The target is a MerR family transcriptional regulator from Pseudomonadota, possibly a single domain of the full protein. Its binding site spans several helices and loops and mixes nonpolar side chains with charged, mostly acidic ones. All structures and binding changes described here are computed predictions, not experimental observations.

Target sequence: MQIGEISQRCGITVRMLRFYEAEGLLQPHRTGSGYRDYSEADLEEAKRIKQLADAGLTVEAMHDLLPCIISPKPTFHPCDRLRARLEGEVAKLDQRLADMERSRSQIVGYLADLPVDTLVPMSQD

Starting minibinder, 65 residues: MSAEELYREAERLARKYGDEEAAEFLRNAWRWYARRIERGFGKFAGRAADFLRDFIAEIRRRYEQ

Predicted structure:
């Protein structure tokens, strides 16, 4: 597939796909006419990059993590640096979840405080 | 030690202790690094070496205390 198609399928911009190639994270083949030709395996790797980027990982972190999680059934074998990296990313995600829950609780509280009987007469269409 | 020498030692240790999951994980990760090193991304040689040292240390911690 061409760069425009993989961009749509993985949710990474064309500019960022070129950047990941320059960083060595993606290695598409080139056609005889010089176009990038992305395989289904390239798409799966791009999706992993997208997931890590959305989780807030830097490119430096991706260089360390992608080799460890590239299989269809990623098994996390015990490496101190990998473990520490993953624990740190879990902690960041836990912080974001706590923040979202606080925001949700505030809105629920506002909703509960709204007067429901202030509209007299109220029409039920 | 070179990244390739470290890989051979890591593979030897995984085989010595009969940890087939560790051996498969190691081979897949090394293939990822080796492909990039062969294509001229020399920065991955140092990263591969760091990964392999961590892997060797963890295998030894698990099986050799």
């Amino acid at each position: 597939m061409q760069i425009g198609e993989i961009s749509q399928r993985c949710g990474i911009t064309v500019r960022m796909l070129r950047f990941y190639e320059a960083e060595g994270l993606l290695q598409p083949h080139r056609t005889g006419s010089g176009y990038r030709d992305y395989s289904e395996a390239d798409l799966e790797e791009a999706k992993r990059i997208k997931q890590l980027a959305d989780a807030g990982l830097t490119v430096e972190a991706m260089h360390d993590l992608l080799p460890c999680i590239i299989s269809p059934k990623p098994t996390f074998h015990p490496c101190d640096r990998l473990r520490a990296r993953l624990e740190g990313e879990v902690a960041k995600l836990d912080q974001r979840l706590a923040d979202m829950e606080r925001s949700r609780s505030q809105i629920v509280g506002y909703l509960a405080d709204l007067p429901v009987d202030t509209l007299v007469p109220m029409s039920q269409d | 030690m070179s990244a390739e020498e470290l890989y051979r030692e890591a593979e030897r240790l995984a085989r010595k202790y009969g940890d087939e999951e560790a051996a498969e994980f190691l081979r897949n990760a090394w293939r990822w690094y080796a492909r990039r090193i062969e294509r001229g991304f020399g920065k991955f040689a140092g990263r591969a070496a760091d990964f392999l040292r961590d892997f060797i240390a963890e295998i030894r911690r698990r099986y050799e205390q």

The binder meets the target through its second and third helices and the loop between them. Each trial edits the reference, meaning the best design so far, and is compared with it.

Trial 1 makes N28H/A29V in helix 2, where Asn28 grazes target Ile70 and Ser71 and Ala29 rests on target Pro67. The pair is predicted to be helpful and enters the reference. His28 lies against target Pro72, and Val29 covers target Cys68 as well as Pro67. The larger side chains probably fill out this nonpolar patch, though their shares cannot be separated.

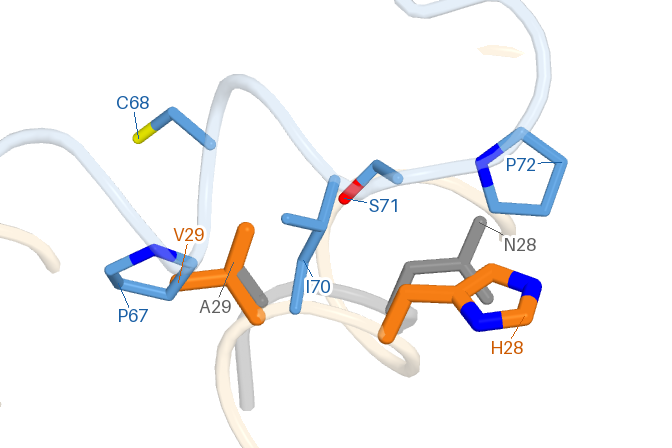
N28H/A29V, with old side chains in gray, new ones in orange, and target Pro67, Cys68, Ile70, Ser71 and Pro72 in blue. Each close-up shows one of several predicted models, with close polar atoms joined by dashes; a bond that most other predictions lack is treated as absent in the text.

Trial 2 makes F51H/E58Q in helix 3. Phe51 touches target Cys68, and Glu58 sits near the similarly charged target Asp80. The predicted effect is strongly negative, and the binder can no longer be placed reliably. Losing the phenyl ring may cost more here than removing the charge gains.

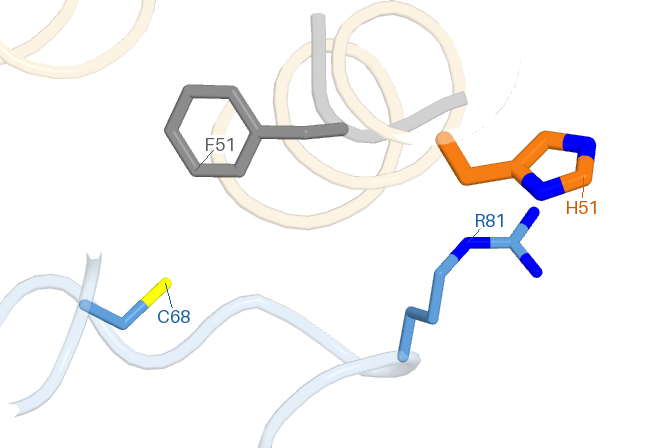
F51H, overlaid on the reference pose, with target Cys68 and Arg81.

Trial 3, E21K/F51H, replaces the same ring along with binder Glu21, which brushes target Thr75 from helix 2. This is predicted to be very harmful, and no dependable complex emerges. The shared F51H is the natural suspect in both trials, but neither tests it alone.

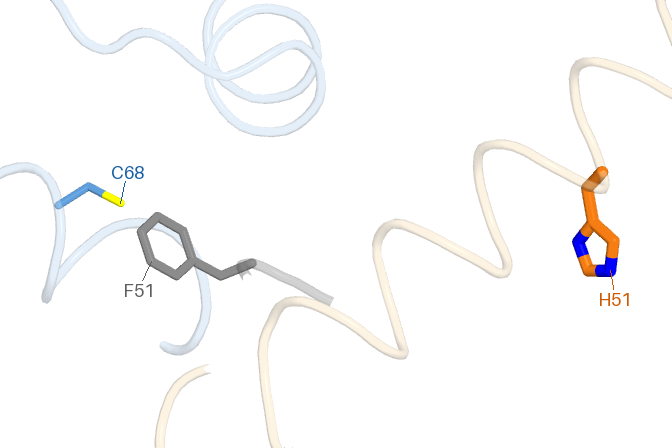
F51H beside target Cys68, superimposed on the reference pose.

Trial 4 combines R47Y/F51H/E58Q. Arg47, in helix 3, forms salt bridges with target Glu60 and Asp64 and leans on target His63, while Phe51 and Glu58 sit as before. The modelled interaction gets stronger, and all three edits are kept. Tyr47 lies over target His63 and Asp64. His51 hydrogen-bonds to the side chain and backbone of that aspartate and touches target Arg81, while Gln58 bonds to the backbone of target Pro78 and Cys79. Only R47Y separates this variant from trial 2, so it accounts for the reversal in this background. Plausibly, removing the arginine frees target Asp64 to partner His51.

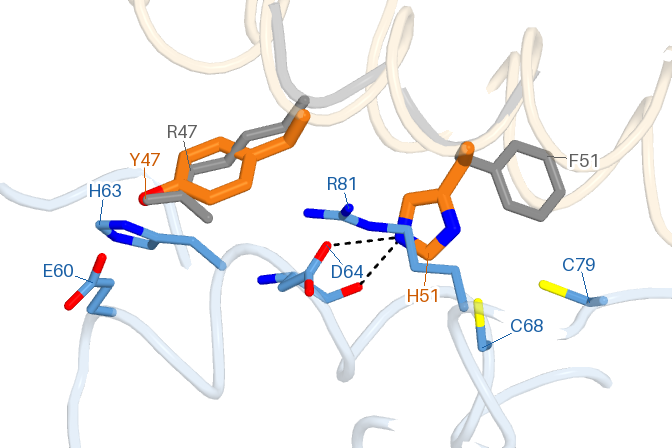
R47Y/F51H among target Glu60, His63, Asp64, Cys68, Cys79 and Arg81.

Trial 5 introduces D54N/Q58V in helix 3. Asp54 bonds to the backbone of target Asp80 and Arg81, close to the former's negative charge, and Gln58 contacts target Pro78 through Asp80. The edits are predicted to be harmless but bring no gain, so the reference stands. Asn54 touches target Cys79, and Val58 has no lasting contact. Relief of repulsion may offset the lost hydrogen bonds.

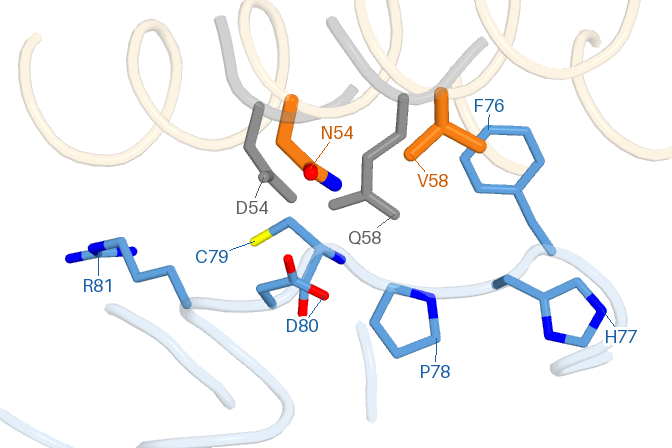
D54N/Q58V along target Phe76 through Arg81.

Trial 6 tests R35H/I59L. Arg35 in helix 2 only skims target Gln27, and Ile59 in helix 3 has no regular target partner. The predicted effect is neutral, and neither edit is retained. His35 hydrogen-bonds to target Gln27, Leu59 stays out of contact, and binder Gln58 loses part of its hold. These small changes may cancel.

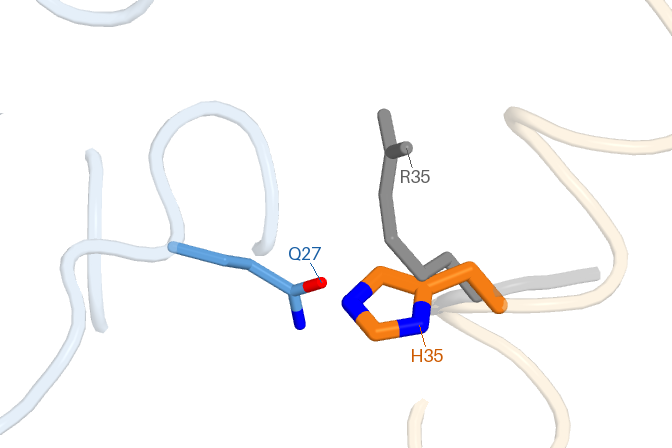
R35H next to target Gln27.

Trial 7 applies K43F/D54S in helix 3. Lys43 pairs with target Glu23 and touches target His63, and Asp54 still sits against target Asp80 and Arg81. The predicted effect is positive, making this the reference. Phe43 gives up the salt bridge but stays on target His63, while Ser54 keeps a backbone bond to target Arg81. Shedding a repulsive charge while preserving a hydrogen bond is a likely benefit, although the new ring may also contribute.

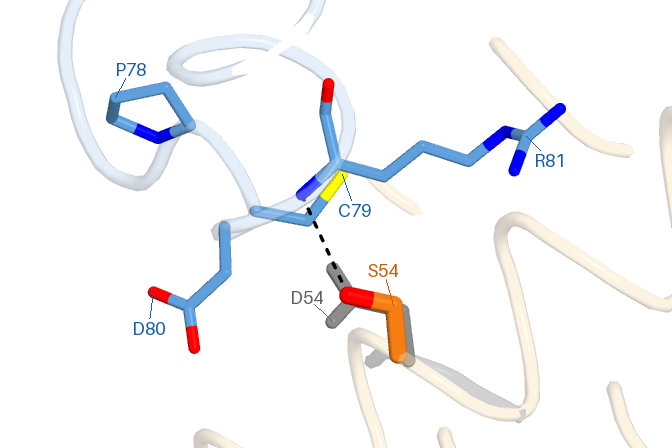
D54S with target Pro78, Cys79, Asp80 and Arg81.

Trial 8 makes D19L/W32I/F44Y. Asp19, in a loop, hydrogen-bonds to target His77. Trp32 in helix 2 nestles against target Leu25, Leu66 and Pro67 and bonds to target Glu45, and Phe44 in helix 3 covers target Gly24 and His63. The set is predicted to be very harmful and leaves the binder's position uncertain. Isoleucine offers neither the indole's breadth nor its hydrogen-bond donor, a plausible cause, but the other edits could share the blame.

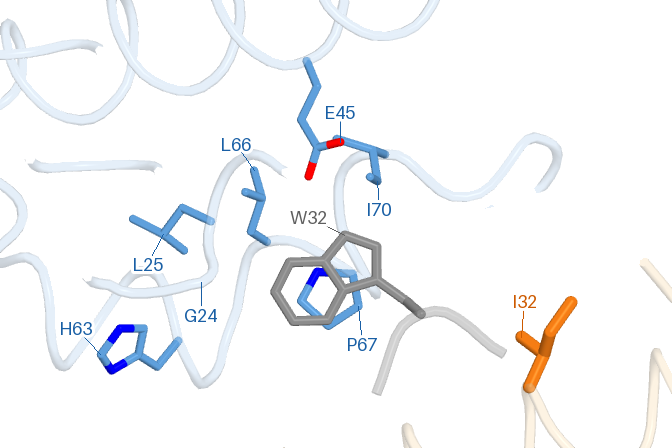
W32I, overlaid on the reference pose, near target Leu25, Glu45, Leu66 and Pro67.

Trial 9, W32S/S54E, changes the same tryptophan and the serine bonded to the backbone of target Arg81. The modelled interaction gets weaker. Ser32 touches only target Ile70, and Glu54 meets target Cys79 and Arg81 but returns a negative charge to the vicinity of target Asp80. Both lost packing and renewed repulsion probably count.

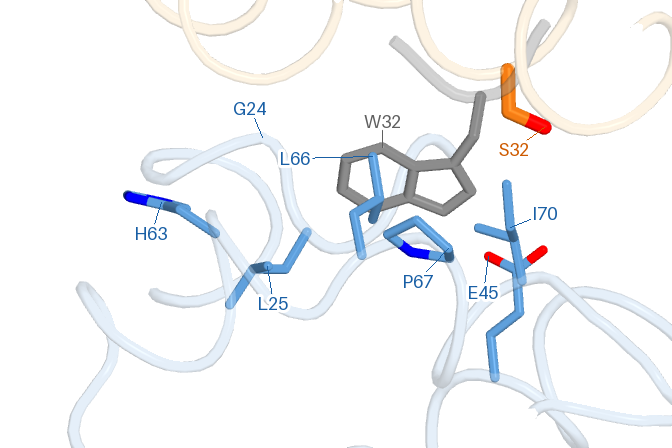
W32S with target Leu25, Glu45, Leu66, Pro67 and Ile70.

Trial 10 introduces R36E/R62L. Arg36 in helix 2 bonds to the backbone of target Gly24 and Leu25, lies along target Gln27 and forms a salt bridge with target Glu45. Arg62 in helix 3 bonds to target His77. The predicted effect is strongly negative, with no trustworthy bound arrangement. Glutamate cannot donate hydrogen bonds to backbone carbonyls and would face another acid, so R36E is the likelier cause.

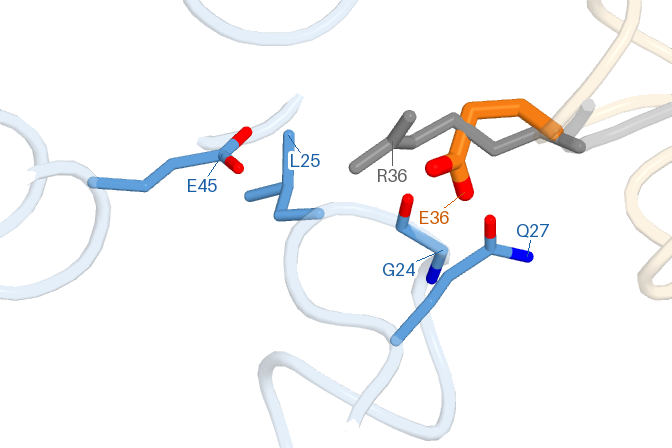
R36E, placed on the reference pose, with target Gly24, Leu25, Gln27 and Glu45.

Trial 11 tests W32Y/F41R/Q58E. Trp32 holds the contacts already described, Phe41 in the connecting loop covers target Ala22, Glu23 and Gly24, and Gln58 bonds to the backbone of target Pro78 and Asp80. The modelled interaction gets much weaker. Tyr32 touches target Leu66, Pro67 and Ile70 but misses target Leu25 and Glu45. Arg41 trades some packing for backbone bonds to target Glu21 and Ala22, and Glu58 is left facing the charge of target Asp80. Each change could carry part of the cost.

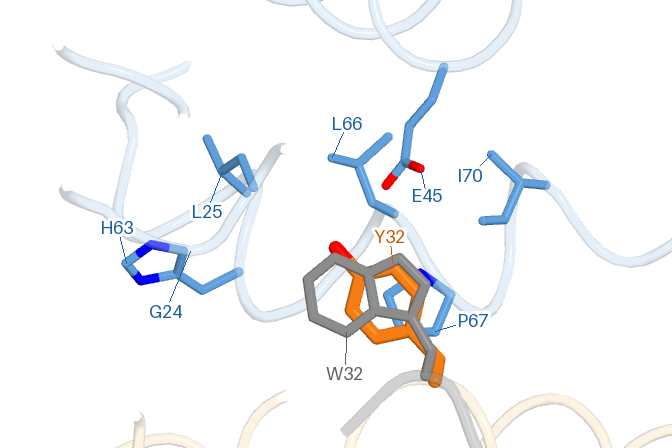
W32Y among target Leu25, Glu45, Leu66, Pro67 and Ile70.

Trial 12 makes A22L/R36E in helix 2. Binder Ala22 touches target His77, and Arg36 links the target backbone with target Glu45. The pair is predicted to be very harmful, and the complex cannot be modelled with confidence. A second large loss involving R36E adds to the case that this site needs a positively charged donor, though crowding by leucine remains possible.

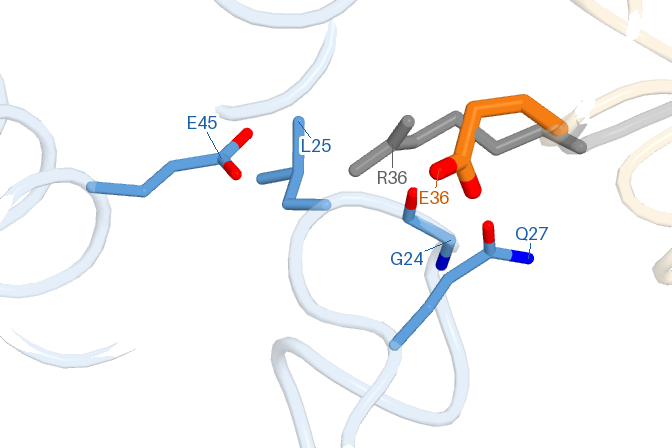
R36E near target Gly24, Leu25, Gln27 and Glu45, superimposed on the reference pose.

Trial 13 applies E21M/R39E, also in helix 2. Binder Glu21 now rests on target Phe76, and Arg39 lies against target Gln27 and bonds to its backbone. The modelled interaction is essentially unchanged, as is the reference. Met21 grazes target His77, and Glu39 finds its own hydrogen bond to target Gln27. Charge reversal may be tolerated here because the partner is a neutral amide.

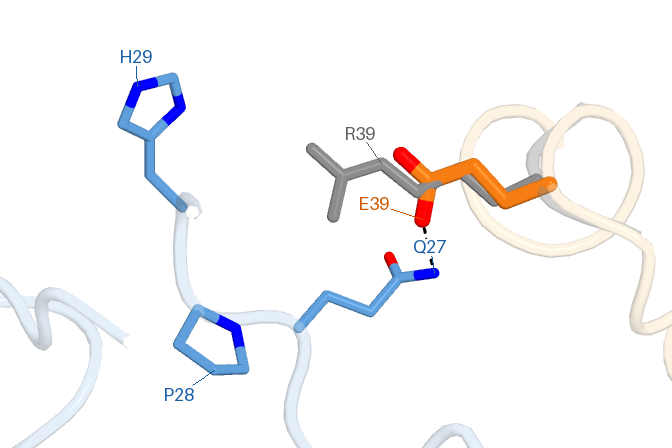
R39E beside target Gln27, Pro28 and His29.

Trial 14 combines E24R/Y47R/H51F. Glu24 in helix 2 has no persistent contact, Tyr47 covers target His63 and Asp64, and His51 bonds to that aspartate. The predicted effect is strongly negative. Arg24 remains unengaged, Arg47 regains its salt bridge to target Asp64 and Phe51 returns to target Cys68, while binder Tyr33 and Ser54 each lose a backbone bond. In line with trial 4, the tyrosine and histidine pair seems to suit this region better than the starting pair.

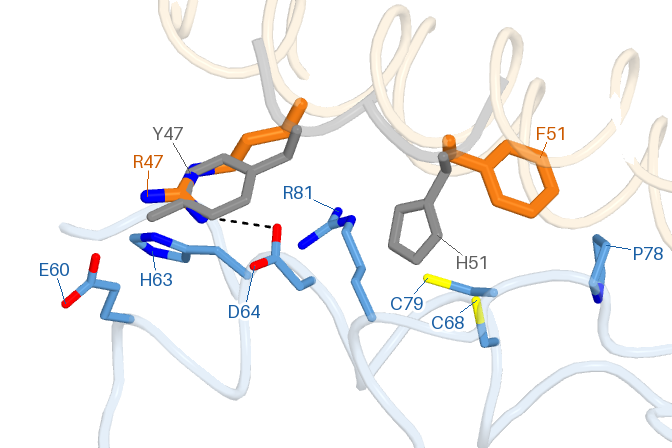
Y47R/H51F with target Glu60, His63, Asp64, Cys68 and Arg81.

Trial 15 makes F55A/R62H in helix 3, where Phe55 touches target Cys79 and Arg62 bonds to target His77. The edits are predicted to be helpful and are carried forward. Ala55 sits against target Pro78 and His62 against target Phe76, while binder Glu21 gains contacts with target Pro74 and Thr75. The smaller residue at 55 may let this target loop settle against both helices, but neither edit is isolated.

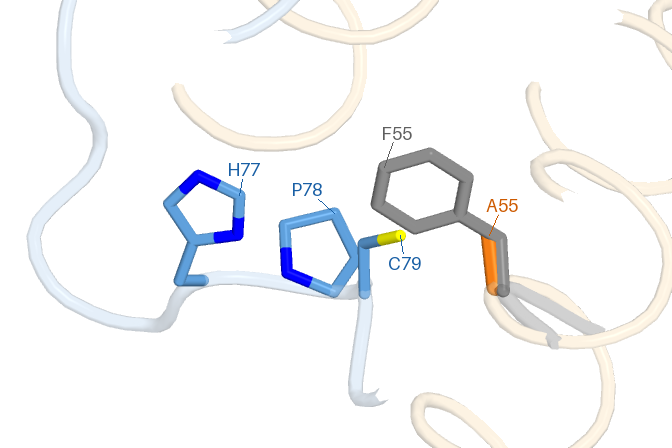
F55A next to target His77, Pro78 and Cys79.

Trial 16 introduces A22R/Y47H/A55E. Both binder alanines touch target Pro78, and Tyr47 spans target His63 and Asp64. The modelled interaction gets far weaker. Arg22 meets target His77, Glu55 makes only glancing contacts, and His47 reaches target His63 alone. Binder Glu21 also loses its hold on the loop. Long, charged side chains probably fit poorly around the proline, and the smaller ring at 47 may add to the loss.

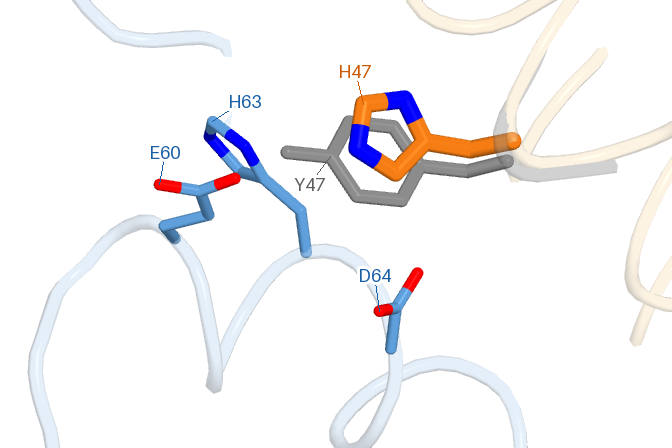
Y47H with target Glu60, His63 and Asp64.

Trial 17, V29I/Y47N, replaces the same tyrosine and the valine resting on target Pro67 and Cys68. This is predicted to be very harmful. Ile29 keeps both partners, whereas Asn47 bonds to target Asp64 but leaves target His63, and binder Tyr33 and His51 each lose a bond to the aspartate. That pattern points toward Y47N, without excluding strain from the larger isoleucine.

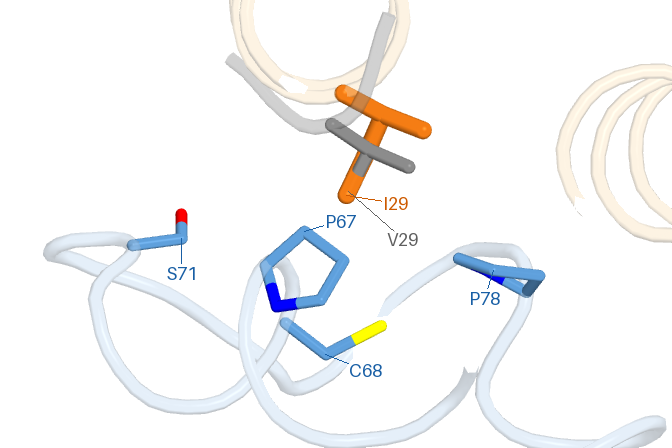
V29I near target Pro67, Cys68, Ser71 and Pro78.

Trial 18 tests E24Q/Q58I. Glu24 is still unengaged, while Gln58 touches target Pro78 and hydrogen-bonds to target Asp80. The edits are predicted to be harmless, and the reference stays. Gln24 finds no partner, and Ile58 spreads over target Phe76, Pro78, Cys79 and Asp80. The added packing may compensate for losing both the hydrogen bond and a salt bridge from binder Asp50 to target Arg81.

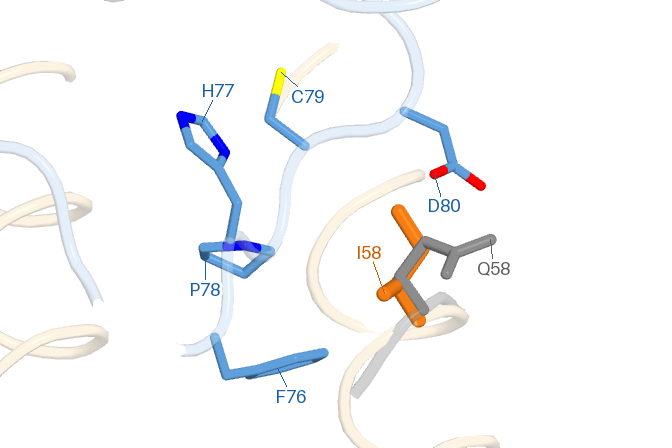
Q58I along target Phe76 through Asp80.

Trial 19 makes L26V/F41K. Leu26 in helix 2 reaches target Pro78, and Phe41 lies across target Ala22 through Gly24. The predicted effect is strongly negative. Val26 falls out of contact, Lys41 retains only target Gly24, and binder Glu21 and Phe25 release target Pro74. Lost nonpolar packing in two separate areas is the likely reason.

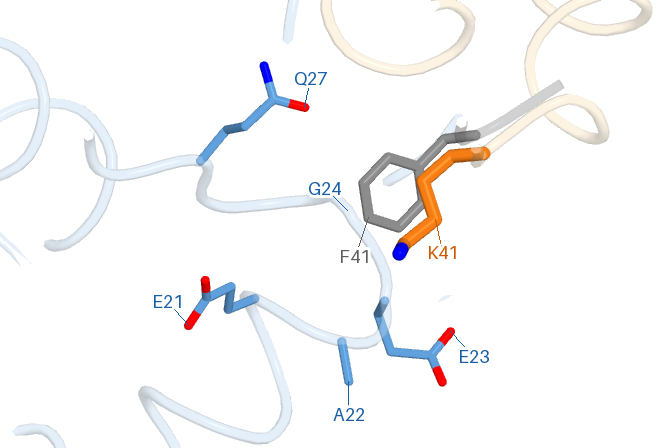
F41K with target Glu21, Ala22, Glu23, Gly24 and Gln27.

The best design is the one from trial 15. It carries N28H/A29V/K43F/R47Y/F51H/D54S/F55A/E58Q/R62H, and its modelled interaction is much stronger than that of the start, with a confidently predicted interface.

Final sequence: MSAEELYREAERLARKYGDEEAAEFLRHVWRWYARRIERGFGFFAGYAADHLRSAIAQIRRHYEQ

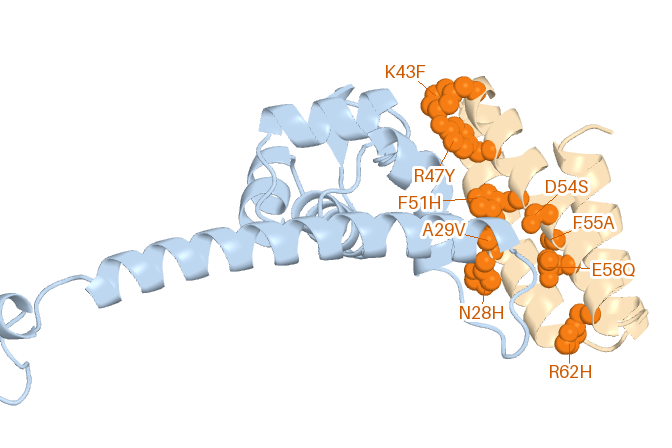
The whole final complex, with the target in pale blue, the binder in pale orange and side chains that differ from the start as orange spheres.

Because the edits come in groups, the preferences of single positions are inferences. In helix 2, the predictions favor tryptophan at 32, which combines broad packing with a hydrogen bond to target Glu45, and arginine at 36, which serves that acid and the nearby backbone. They also favor nonpolar contact from binder Leu26, Val29 and Phe41. In helix 3, they favor Tyr47 and His51 together around target His63 and Asp64, and uncharged residues at 54 and 58 near target Asp80, with glutamine or isoleucine both acceptable at 58. Small side chains at binder positions 22 and 55 appear to leave room for target Pro78, while binder positions 24, 35 and 39 seem more permissive. The changes the predictions disfavor are shrinking the rings at 32 or 47, putting a basic residue at 41, introducing His51 while Arg47 remains, and placing glutamate at 36, 54, 55 or 58.